# Fitting an antibody to a helical site on an oxidoreductase-like protein

Near the very end of the target chain sits a glutamine that the starting antibody hydrogen-bonds from three positions. The target is an oxidoreductase-like domain-containing protein from Betaproteobacteria, possibly a single domain of it, and the binder is an antibody Fv. Every structure and binding effect described here is computed, not measured.

Target sequence: MDGATAQAMFAVLQQRAAALGITLRNPPPEPTTCCGRGCNGCVWEGFLSAAEYWRQEALLQLQD

Starting antibody: VH: QVQLVQSGAEVKKPGSSVKVSCKASGYNFVYSLIHWVRQAPGQGLEWMGVIEPIFGEPDYNQRFKGRVTITADESTSTAYMELSSLRSEDTAVYYCARANLKHLSLDYWGQGTLVTVSS VL: DIVMTQTPLSLSVTPGQPASISCRSSRSYLDLFGNIPLHWYLQKPGQSPQLLIYKISNRDIGVPDRFSGSGSGTDFTLKISRVEAEDVGVYYCSQGAWRSDTFGQGTKLEIK

Structure prediction before any mutation:
């Protein structure tokens, strides 16, 4: 999953939840810059992991 | 009540393809995952892959080397599994099963589809 | 990556006697709630698999209380306190994950 795919996923699940009257927590914010320790690592890896966790929570709420 | 109804048995020749359908009812199809599991005669269960219907995104057991394609159609609440380049070793009963996301268990199973590959 | 190993692979049991099936995982996986999603399925002759026990020890609806599950870490056990004729079939343990599932080899239970 990349950043563009994560944003699309957030939007779809938010739209589906709104149609059902279900409130989801806010998705994690996308990083705007690389950290000084490596652009490919710490900041983006953390964001994509948080996005996957958010996805799973959202589906649990929407399933039932 | 949750129900998964699969397409009927098929007899295929080596080298051809088969597409098995799995129609879901009794729950909100789009918000759960459908797994595919097969069972060769006298053998155990072998996980093949999964689809997330809301996004149409599958994941596959790499043992099938890209021969499996799993799709879902939200409008008909139906999942599909297509296996290509069939071999005699692909003779099996193919099951679809619904994931319970709270437990990560397969709580409802289809009736199974026998696919026989013979020349 | 997870390998599930069942022992024994076959059991022959006199009706009314207990049965025990062991399942070992090569490593554990934790779900969103910190639980190990370890499950047991029964496939009766000529039928689809059916869920018996979910999350180690929870009986699925309609499962008799003579079935019990236990274990922790990587070692798990299914017990049947008194085997009945309807219990014949193949028992599978599995460890679930969000986008995959892994099954043990199965344990065939027969009546003597």
């Amino acid at each position: 999953m990349d950043g563009a795919t994560a944003q699309a996923m957030f939007a779809v699940l938010q739209q589906r939840a709104a149609a059902l009257g279900i409130t989801l927590r806010n998705p994690p914010p996308e990083p705007t810059t690389c950290c000084g320790r490596g652009c490919n690592g710490c900041v983006w890896e953390g964001f994509l992991s948080a996005a996957e966790y958010w996805r799973q929570e959202a589906l649990l709420q929407l399933q039932d | 009540q949750v129900q998964l109804v699969q397409s009927g048995a098929e007899v295929k020749k080596p080298g051809s393809s088969v597409k098995v359908s799995c129609k879901a009812s009794g729950y909100n199809f789009v918000y759960s995952l459908i797994h595919w599991v097969r069972q060769a005669p006298g053998q155990g269960l072998e996980w093949m892959g999964v689809i997330e219907p809301i996004f149409g995104e599958p994941d596959y057991n790499q043992r099938f080397k890209g021969r499996v394609t799993i799709t879902a159609d939200e409008s008909t609440s139906t999942a599909y599994m297509e296996l290509s380049s069939l071999r005699s070793e692909d003779t099996a009963v193919y099951y679809c099963a619904r994931a319970n996301l709270k437990h990560l268990s397969l709580d409802y199973w289809g009736q199974g589809t026998l696919v026989t590959v013979s020349s | 990556d997870i390998v599930m190993t069942q022992t024994p692979l076959s059991l022959s049991v006199t009706p009314g006697q207990p049965a025990s099936i062991s399942c070992r995982s090569s490593r554990s996986y934790l779900d969103l709630f910190g639980n190990i999603p370890l499950h047991w399925y029964l496939q009766k002759p000529g039928q689809s698999p059916q869920l018996l026990i979910y999350k180690i020890s929870n009986r699925d609806i309609g499962v008799p209380d003579r079935f019990s599950g236990s274990g922790s870490g990587t070692d798990f056990t299914l017990k049947i306190s008194r085997v009945e004729a309807e219990d014949v079939g193949v028992y599978y343990c599995s460890q679930g994950a969000w986008r995959s599932d892994t099954f043990g080899q199965g344990t065939k239970l027969e009546i003597k």

H: and L: mark the antibody's heavy and light chains, each numbered sequentially. Residues without a prefix belong to the target.

The glutamine is Q63, held by H:S32 and the backbones of H:A99 and H:L101. Around it, the largely helical site mixes nonpolar residues (M9, V12, L13, L20, L59, L60, L62) with charged ones (R16, R55, D64). Each round mutates the parent sequence, meaning the best design so far.

## Round 1: L:W98->P

Is L:W98->P a gain or a loss for binding?

Prediction: Seemingly a loss.

In CDR-L3, L:W98 rests against Q56 and L59. With proline, the complex cannot be modelled confidently. Proline offers far less surface and constrains the backbone, and either change could unsettle this contact. The parent sequence stays.

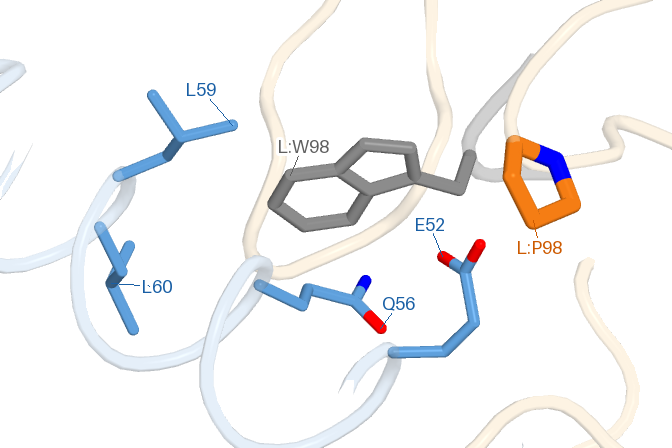
L:W98->P beside E52, Q56, L59 and L60, with the old side chain gray, the new one orange and target residues blue. Here and below, any dashes link polar atoms that lie close in one sampled model; only those that persist from model to model count as bonds in the text.

## Round 2: H:Y31->T, H:E52->D, H:F55->Y

What is the binding outcome of these three mutations?

Prediction: A reduction.

In the parent, H:Y31 of CDR-H1 covers R16, L20 and L62. In CDR-H2, H:E52 forms a salt bridge with R55, and H:F55 lies on M9, V12 and L13. The variant removes a ring, shortens an acid and brings a hydroxyl to a nonpolar patch. Its placement is uncertain, no single mutation can be blamed, and none is kept.

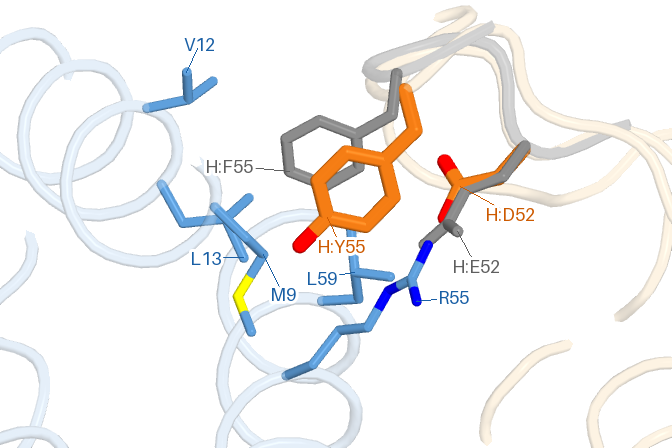
H:F55->Y and H:E52->D, overlaid on the parent's pose, near M9, V12, L13, R55 and L59.

## Round 3: H:E52->D, L:L32->S

Is this pair expected to enhance or reduce affinity?

Prediction: Expected to reduce it.

Aspartate keeps the charge of H:E52 but may fall short of R55. In CDR-L1, serine gives up most of the surface that L:L32 sets against Y53 and Q56. No reliable model emerges to test either idea, and the parent stands.

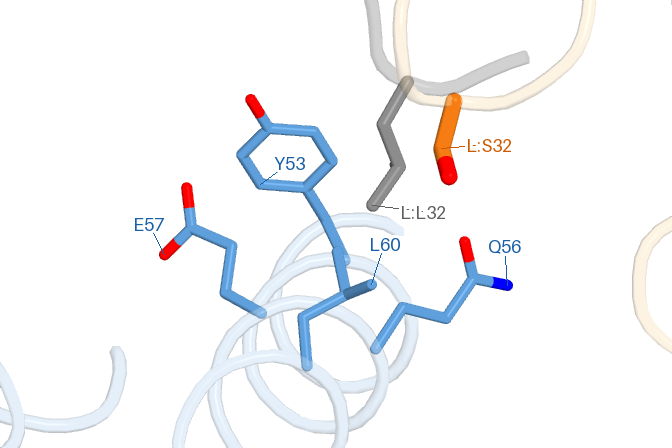
L:L32->S, superimposed on the parent's pose, with Y53, Q56, E57 and L60.

## Round 4: H:Y31->A, H:E52->D, H:K102->Q, L:L32->I

Is binding preserved with these four mutations?

Prediction: No, it is reduced.

Alanine strips the ring from beside R16, L20 and L62, and glutamine removes the charge that H:K102 of CDR-H3 pairs with D64. The acid facing R55 shortens, and the side chain against Y53 changes shape. The binding mode is unresolved and the set is dropped. H:E52->D recurs in these setbacks, but never alone, so its share is unknown.

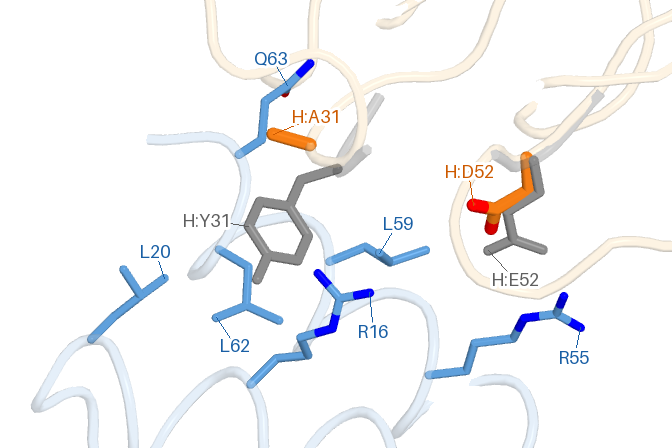
H:Y31->A and H:E52->D, placed on the parent's pose, among R16, L20, R55, L59, L62 and Q63.

## Round 5: H:Y31->E, H:F55->I, H:A99->S

Would this variant be preferred over the parent sequence?

Prediction: No, the parent is expected to bind better and is retained.

Glutamate could in principle pair with R16, but it is a poor cover for L20 and L62. Isoleucine replaces the flat ring over M9, V12 and L13, while serine alters a residue whose backbone bonds to Q63. Losing two aromatic surfaces is a plausible cause, though the variant's contacts cannot be established.

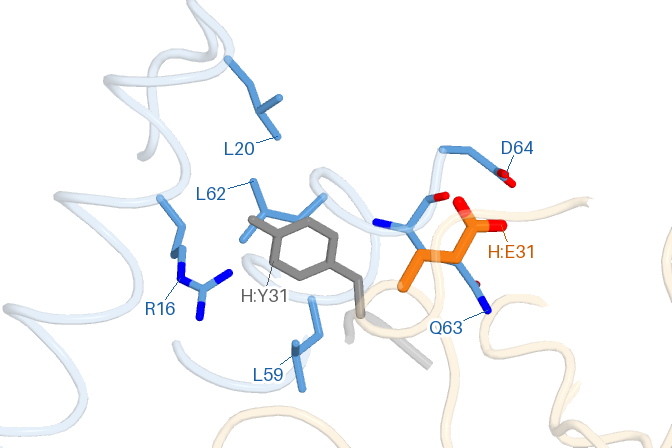
H:Y31->E, overlaid on the parent's pose, with R16, L20, L59, L62, Q63 and D64.

## Round 6: H:K102->R, L:L32->M

Is this variant better, worse or the same for binding?

Prediction: Better.

H:R102 keeps the salt bridge to D64 and also leans on L60. L:M32 still touches Y53 and Q56, reaches E57 and adds a backbone hydrogen bond to Y53. Both longer side chains appear to extend existing contacts, so the credit cannot be divided. Both enter the parent sequence.

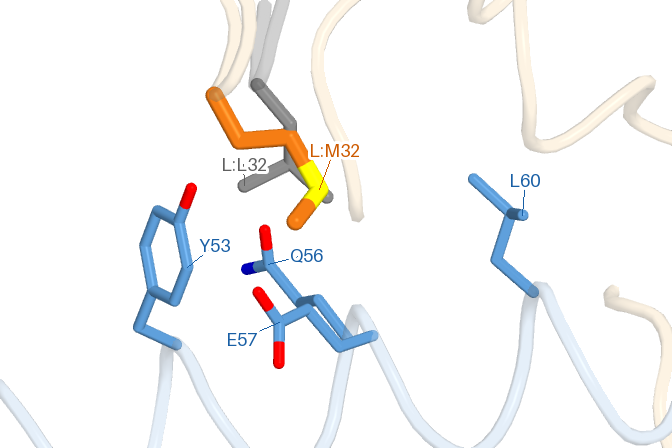
L:L32->M next to Y53, Q56, E57 and L60.

## Round 7: H:Y31->F

Does H:Y31->F amount to a gain or a loss for binding?

Prediction: Seemingly a gain.

The ring stays on R16, L20 and L62, while a contact that tyrosine makes with Q63 in the current parent disappears. The contacts alone do not explain the gain. Perhaps the hydroxyl costs more to remove from water than it repays among these leucines. H:F31 is carried forward.

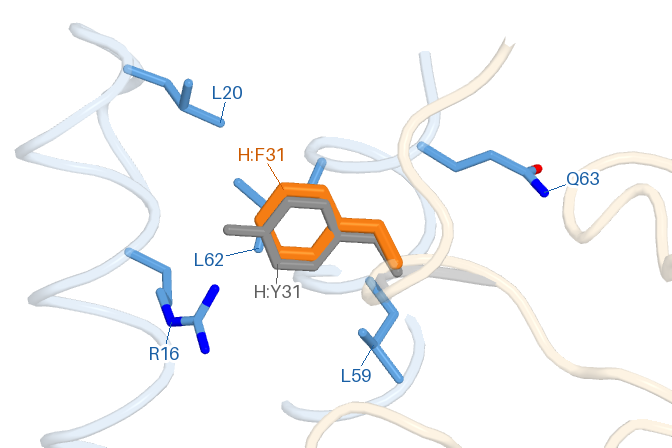
H:Y31->F among R16, L20, L59, L62 and Q63.

## Round 8: H:L101->M

What does H:L101->M do to binding?

Prediction: A reduction.

In CDR-H3, H:L101 touches L59 and Q63 and bonds to Q63 through its backbone. Methionine keeps all of this and adds L60. Elsewhere, H:F31 gains L59 and H:E52 sits more closely against R55, while L:M32 loses E57. These shifts offer no clear explanation, and they show that added contacts need not mean a better prediction. Leucine stays.

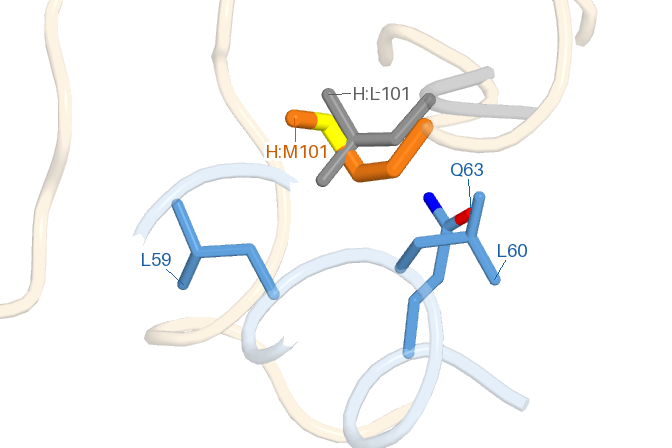
H:L101->M against L59, L60 and Q63.

## Round 9: H:F31->L

Should H:F31->L raise or lower affinity?

Prediction: Expected to lower it sharply.

Leucine is nonpolar too, yet the antibody no longer settles into a dependable position. Since this mutation comes alone, it suggests that spanning R16, L20 and L62 takes a broad, flat ring. That also fits the earlier threonine, alanine and glutamate variants. The parent keeps phenylalanine.

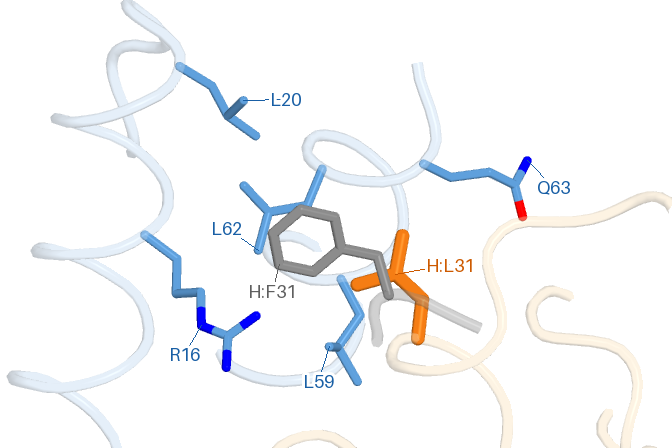
H:F31->L facing R16, L20, L59, L62 and Q63.

## Round 10: H:L101->I

Does binding hold up with H:L101->I?

Prediction: No, it is reduced.

Isoleucine touches L59, L60 and Q63, and H:F31 picks up L59 and Q63, but the backbone hydrogen bond from position 101 to Q63 is lost. Branching next to the backbone may disturb that bond. This cannot be the whole story at this position, since methionine keeps the bond and also falls behind. The parent is unchanged.

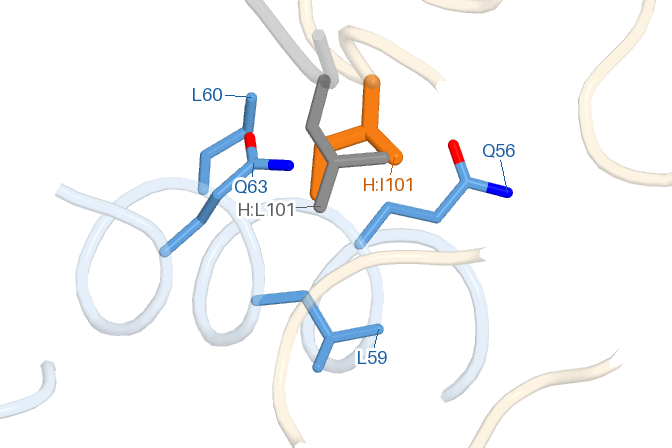
H:L101->I with Q56, L59, L60 and Q63.

## Round 11: H:I34->L, H:P58->A, H:L101->M, L:M32->Y

Would this combination engage the target better than the parent sequence?

Prediction: Yes, it is expected to bind better.

H:M101 now makes backbone hydrogen bonds to both Q56 and Q63 while touching L59, L60 and Q63. L:Y32 keeps Y53 but trades Q56 and E57 for S49 and E52. In CDR-H1, H:N28 gains hydrogen bonds to the backbones of L62 and Q63. Against this, H:R102 loses its salt bridge to D64, L:F33 leaves L60 and L:W98 leaves L59.

Neither H:34 nor H:58 touches the target steadily, before or after, though they might influence loop shape. Methionine alone is unfavorable in round 8, so its effect may depend on its companions. All four mutations pass into the parent sequence.

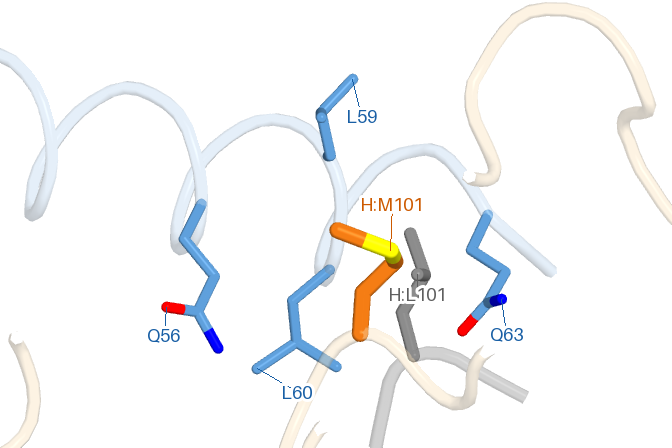
H:L101->M alongside Q56, L59, L60 and Q63.

## Round 12: H:N28->H, H:V30->L, H:L104->G

Is this variant better than, worse than or level with the parent?

Prediction: Much worse.

Histidine touches L20, L62, Q63 and D64 and keeps the backbone bond to Q63, but loses asparagine's bond to L62. H:30 only grazes R16 in either form. Glycine removes the contact of H:L104 with Q56, although L:Y32 gains one there.

H:R98 also loses its contact with Q63 and its salt bridge to D64, and H:M101 loses its bond to Q56. A loosened CDR-H3, perhaps from the flexible glycine, would fit these losses. The set is discarded.

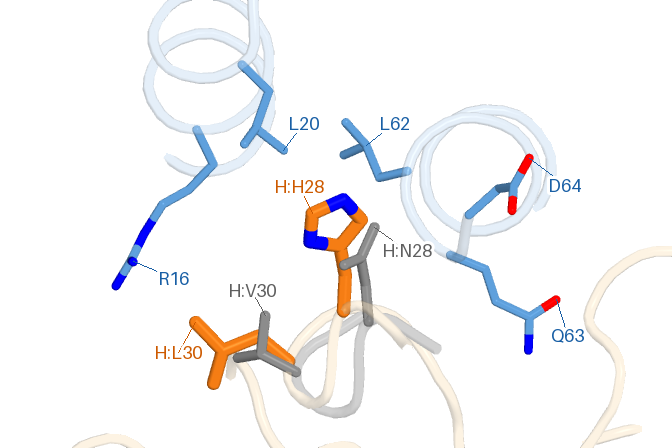
H:N28->H and H:V30->L near R16, L20, L62, Q63 and D64.

## Round 13: H:F55->I, H:E57->D, H:R102->Y

Do these mutations bring a gain or a loss in binding?

Prediction: Seemingly a large loss.

The parent's H:F55 covers M9, V12, L13 and R55, H:E57 forms a salt bridge with R55, and H:R102 rests on L60. A smaller hydrophobe and a shorter acid could weaken neighboring CDR-H2 contacts together, while tyrosine removes a charge from CDR-H3. The model is too uncertain to separate these effects, and the parent remains.

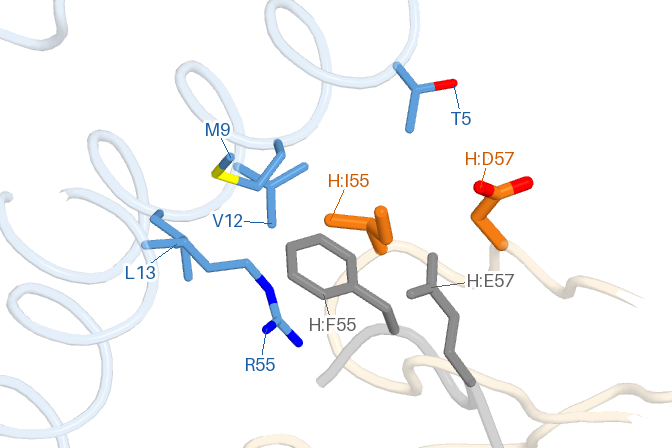
H:F55->I and H:E57->D with T5, M9, V12, L13 and R55.

## Round 14: H:F55->Y, H:M101->L, L:W98->M

What is the outcome for binding of this trio?

Prediction: A large reduction.

Tyrosine again brings a hydroxyl toward M9, V12 and L13. Leucine returns where H:M101 bonds to Q56 and Q63. Methionine replaces L:W98, which in this parent lies on R55 and Q56 and hydrogen-bonds to E52. Any of these could contribute, but no trustworthy arrangement is found. None is adopted.

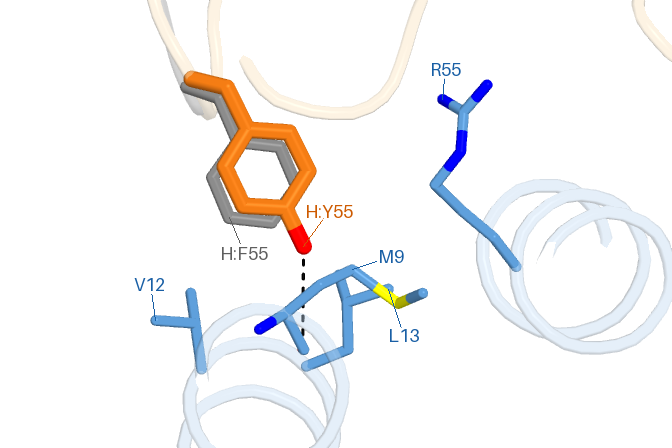
H:F55->Y over M9, V12, L13 and R55.

## Round 15: H:E52->L, H:I54->N

Is this pair likely to strengthen or weaken affinity?

Prediction: Expected to weaken it greatly.

Leucine cannot make the salt bridge from H:E52 to R55, and asparagine puts a polar amide where H:I54 covers V12, L13 and R16. Both appear chemically mismatched to their partners, although the variant's position on the target is unresolved. The parent is kept.

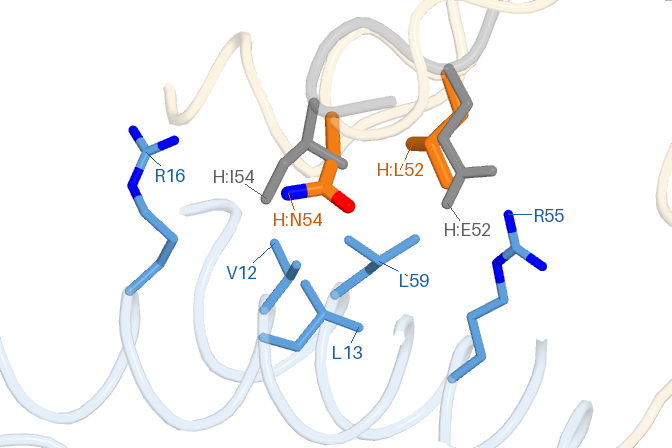
H:I54->N and H:E52->L, superimposed on the parent's pose, with V12, L13, R16, R55 and L59.

## Round 16: H:N28->I, L:W98->N, L:R99->T

Is binding maintained with these three mutations?

Prediction: No, it is greatly reduced.

Isoleucine lacks the amide that H:N28 offers to the backbone of L62, and asparagine removes the ring from R55 and Q56. Threonine takes away a positive charge close to R55, which should ease repulsion, but any benefit is hidden in the combined result. No convincing complex is modelled, and the parent stays.

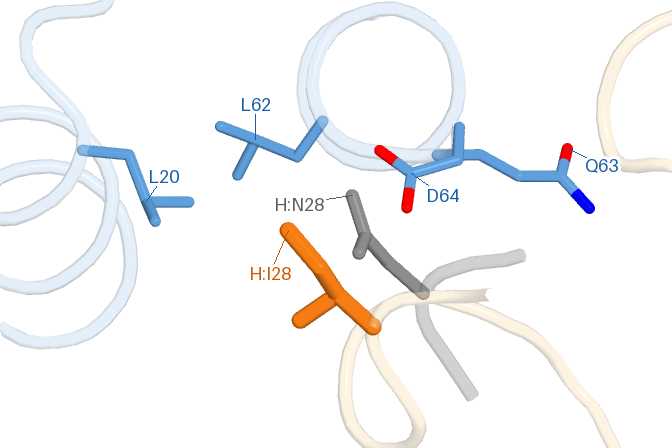
H:N28->I beside L20, L62, Q63 and D64.

## Round 17: L:Y32->N, L:D60->S, L:W98->F

How does this variant compare with the parent sequence for binding?

Prediction: Better.

L:N32 gives up S49 and Y53, keeps E52, and both touches and hydrogen-bonds to Q56. L:F98 loses tryptophan's bond to E52 but stays on R55 and Q56 and adds L59. H:F55 no longer touches R55, and L:60 in CDR-L2 has no lasting target contact in either form.

Unlike proline, methionine and asparagine, phenylalanine preserves an aromatic face at L:98, which may be why it is accommodated. The gain belongs to the group, and all three are kept.

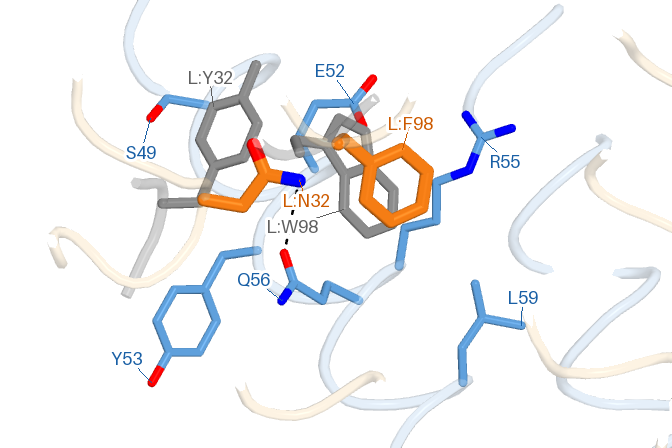
L:W98->F and L:Y32->N among S49, E52, Y53, R55, Q56 and L59.

## The best design

The round 17 variant is the overall best and is predicted to bind far better than the start, with a confidently modelled interface. Its net mutations are H:Y31->F, H:I34->L, H:P58->A, H:L101->M, H:K102->R, L:L32->N, L:D60->S and L:W98->F.

Final antibody: VH: QVQLVQSGAEVKKPGSSVKVSCKASGYNFVFSLLHWVRQAPGQGLEWMGVIEPIFGEADYNQRFKGRVTITADESTSTAYMELSSLRSEDTAVYYCARANMRHLSLDYWGQGTLVTVSS VL: DIVMTQTPLSLSVTPGQPASISCRSSRSYLDNFGNIPLHWYLQKPGQSPQLLIYKISNRSIGVPDRFSGSGSGTDFTLKISRVEAEDVGVYYCSQGAFRSDTFGQGTKLEIK

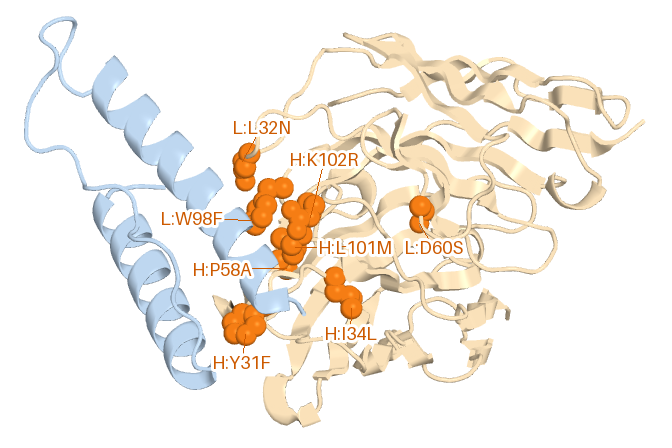
The whole final complex, with the target pale blue, the binder pale orange and side chains that differ from the start as orange spheres.

## What this target wants from a binder

The predictions favor nonpolar cover over the helical patches. The clearest case is phenylalanine at H:31, which finally spans L13, R16, L20, L59 and L62 and outperforms both tyrosine and leucine in single mutations. H:I54 and H:F55 cover the area around V12, and a ring at L:98 lies across R55, Q56 and L59.

The favored design surrounds Q63 with hydrogen bonds from H:N28, H:S32, H:A99 and H:M101. Q56 bonds to H:M101 and L:N32 and is flanked by H:L104 and L:F33. Charges are matched: H:E52 and H:E57 meet R55, the framework residue H:E74 meets R16, and H:R98 meets D64, while H:R102 rests on L60. L:32 accepts varied chemistry, and methionine at H:101 is favored only in combination.

The predictions argue directly against leucine at H:31, isoleucine at H:101 and proline at L:98. With less certainty, because the mutations come in groups, they discourage shortening or neutralizing the glutamates facing R55, adding polarity at H:54 or H:55, removing the ring at H:55, replacing H:N28 and putting glycine at H:104.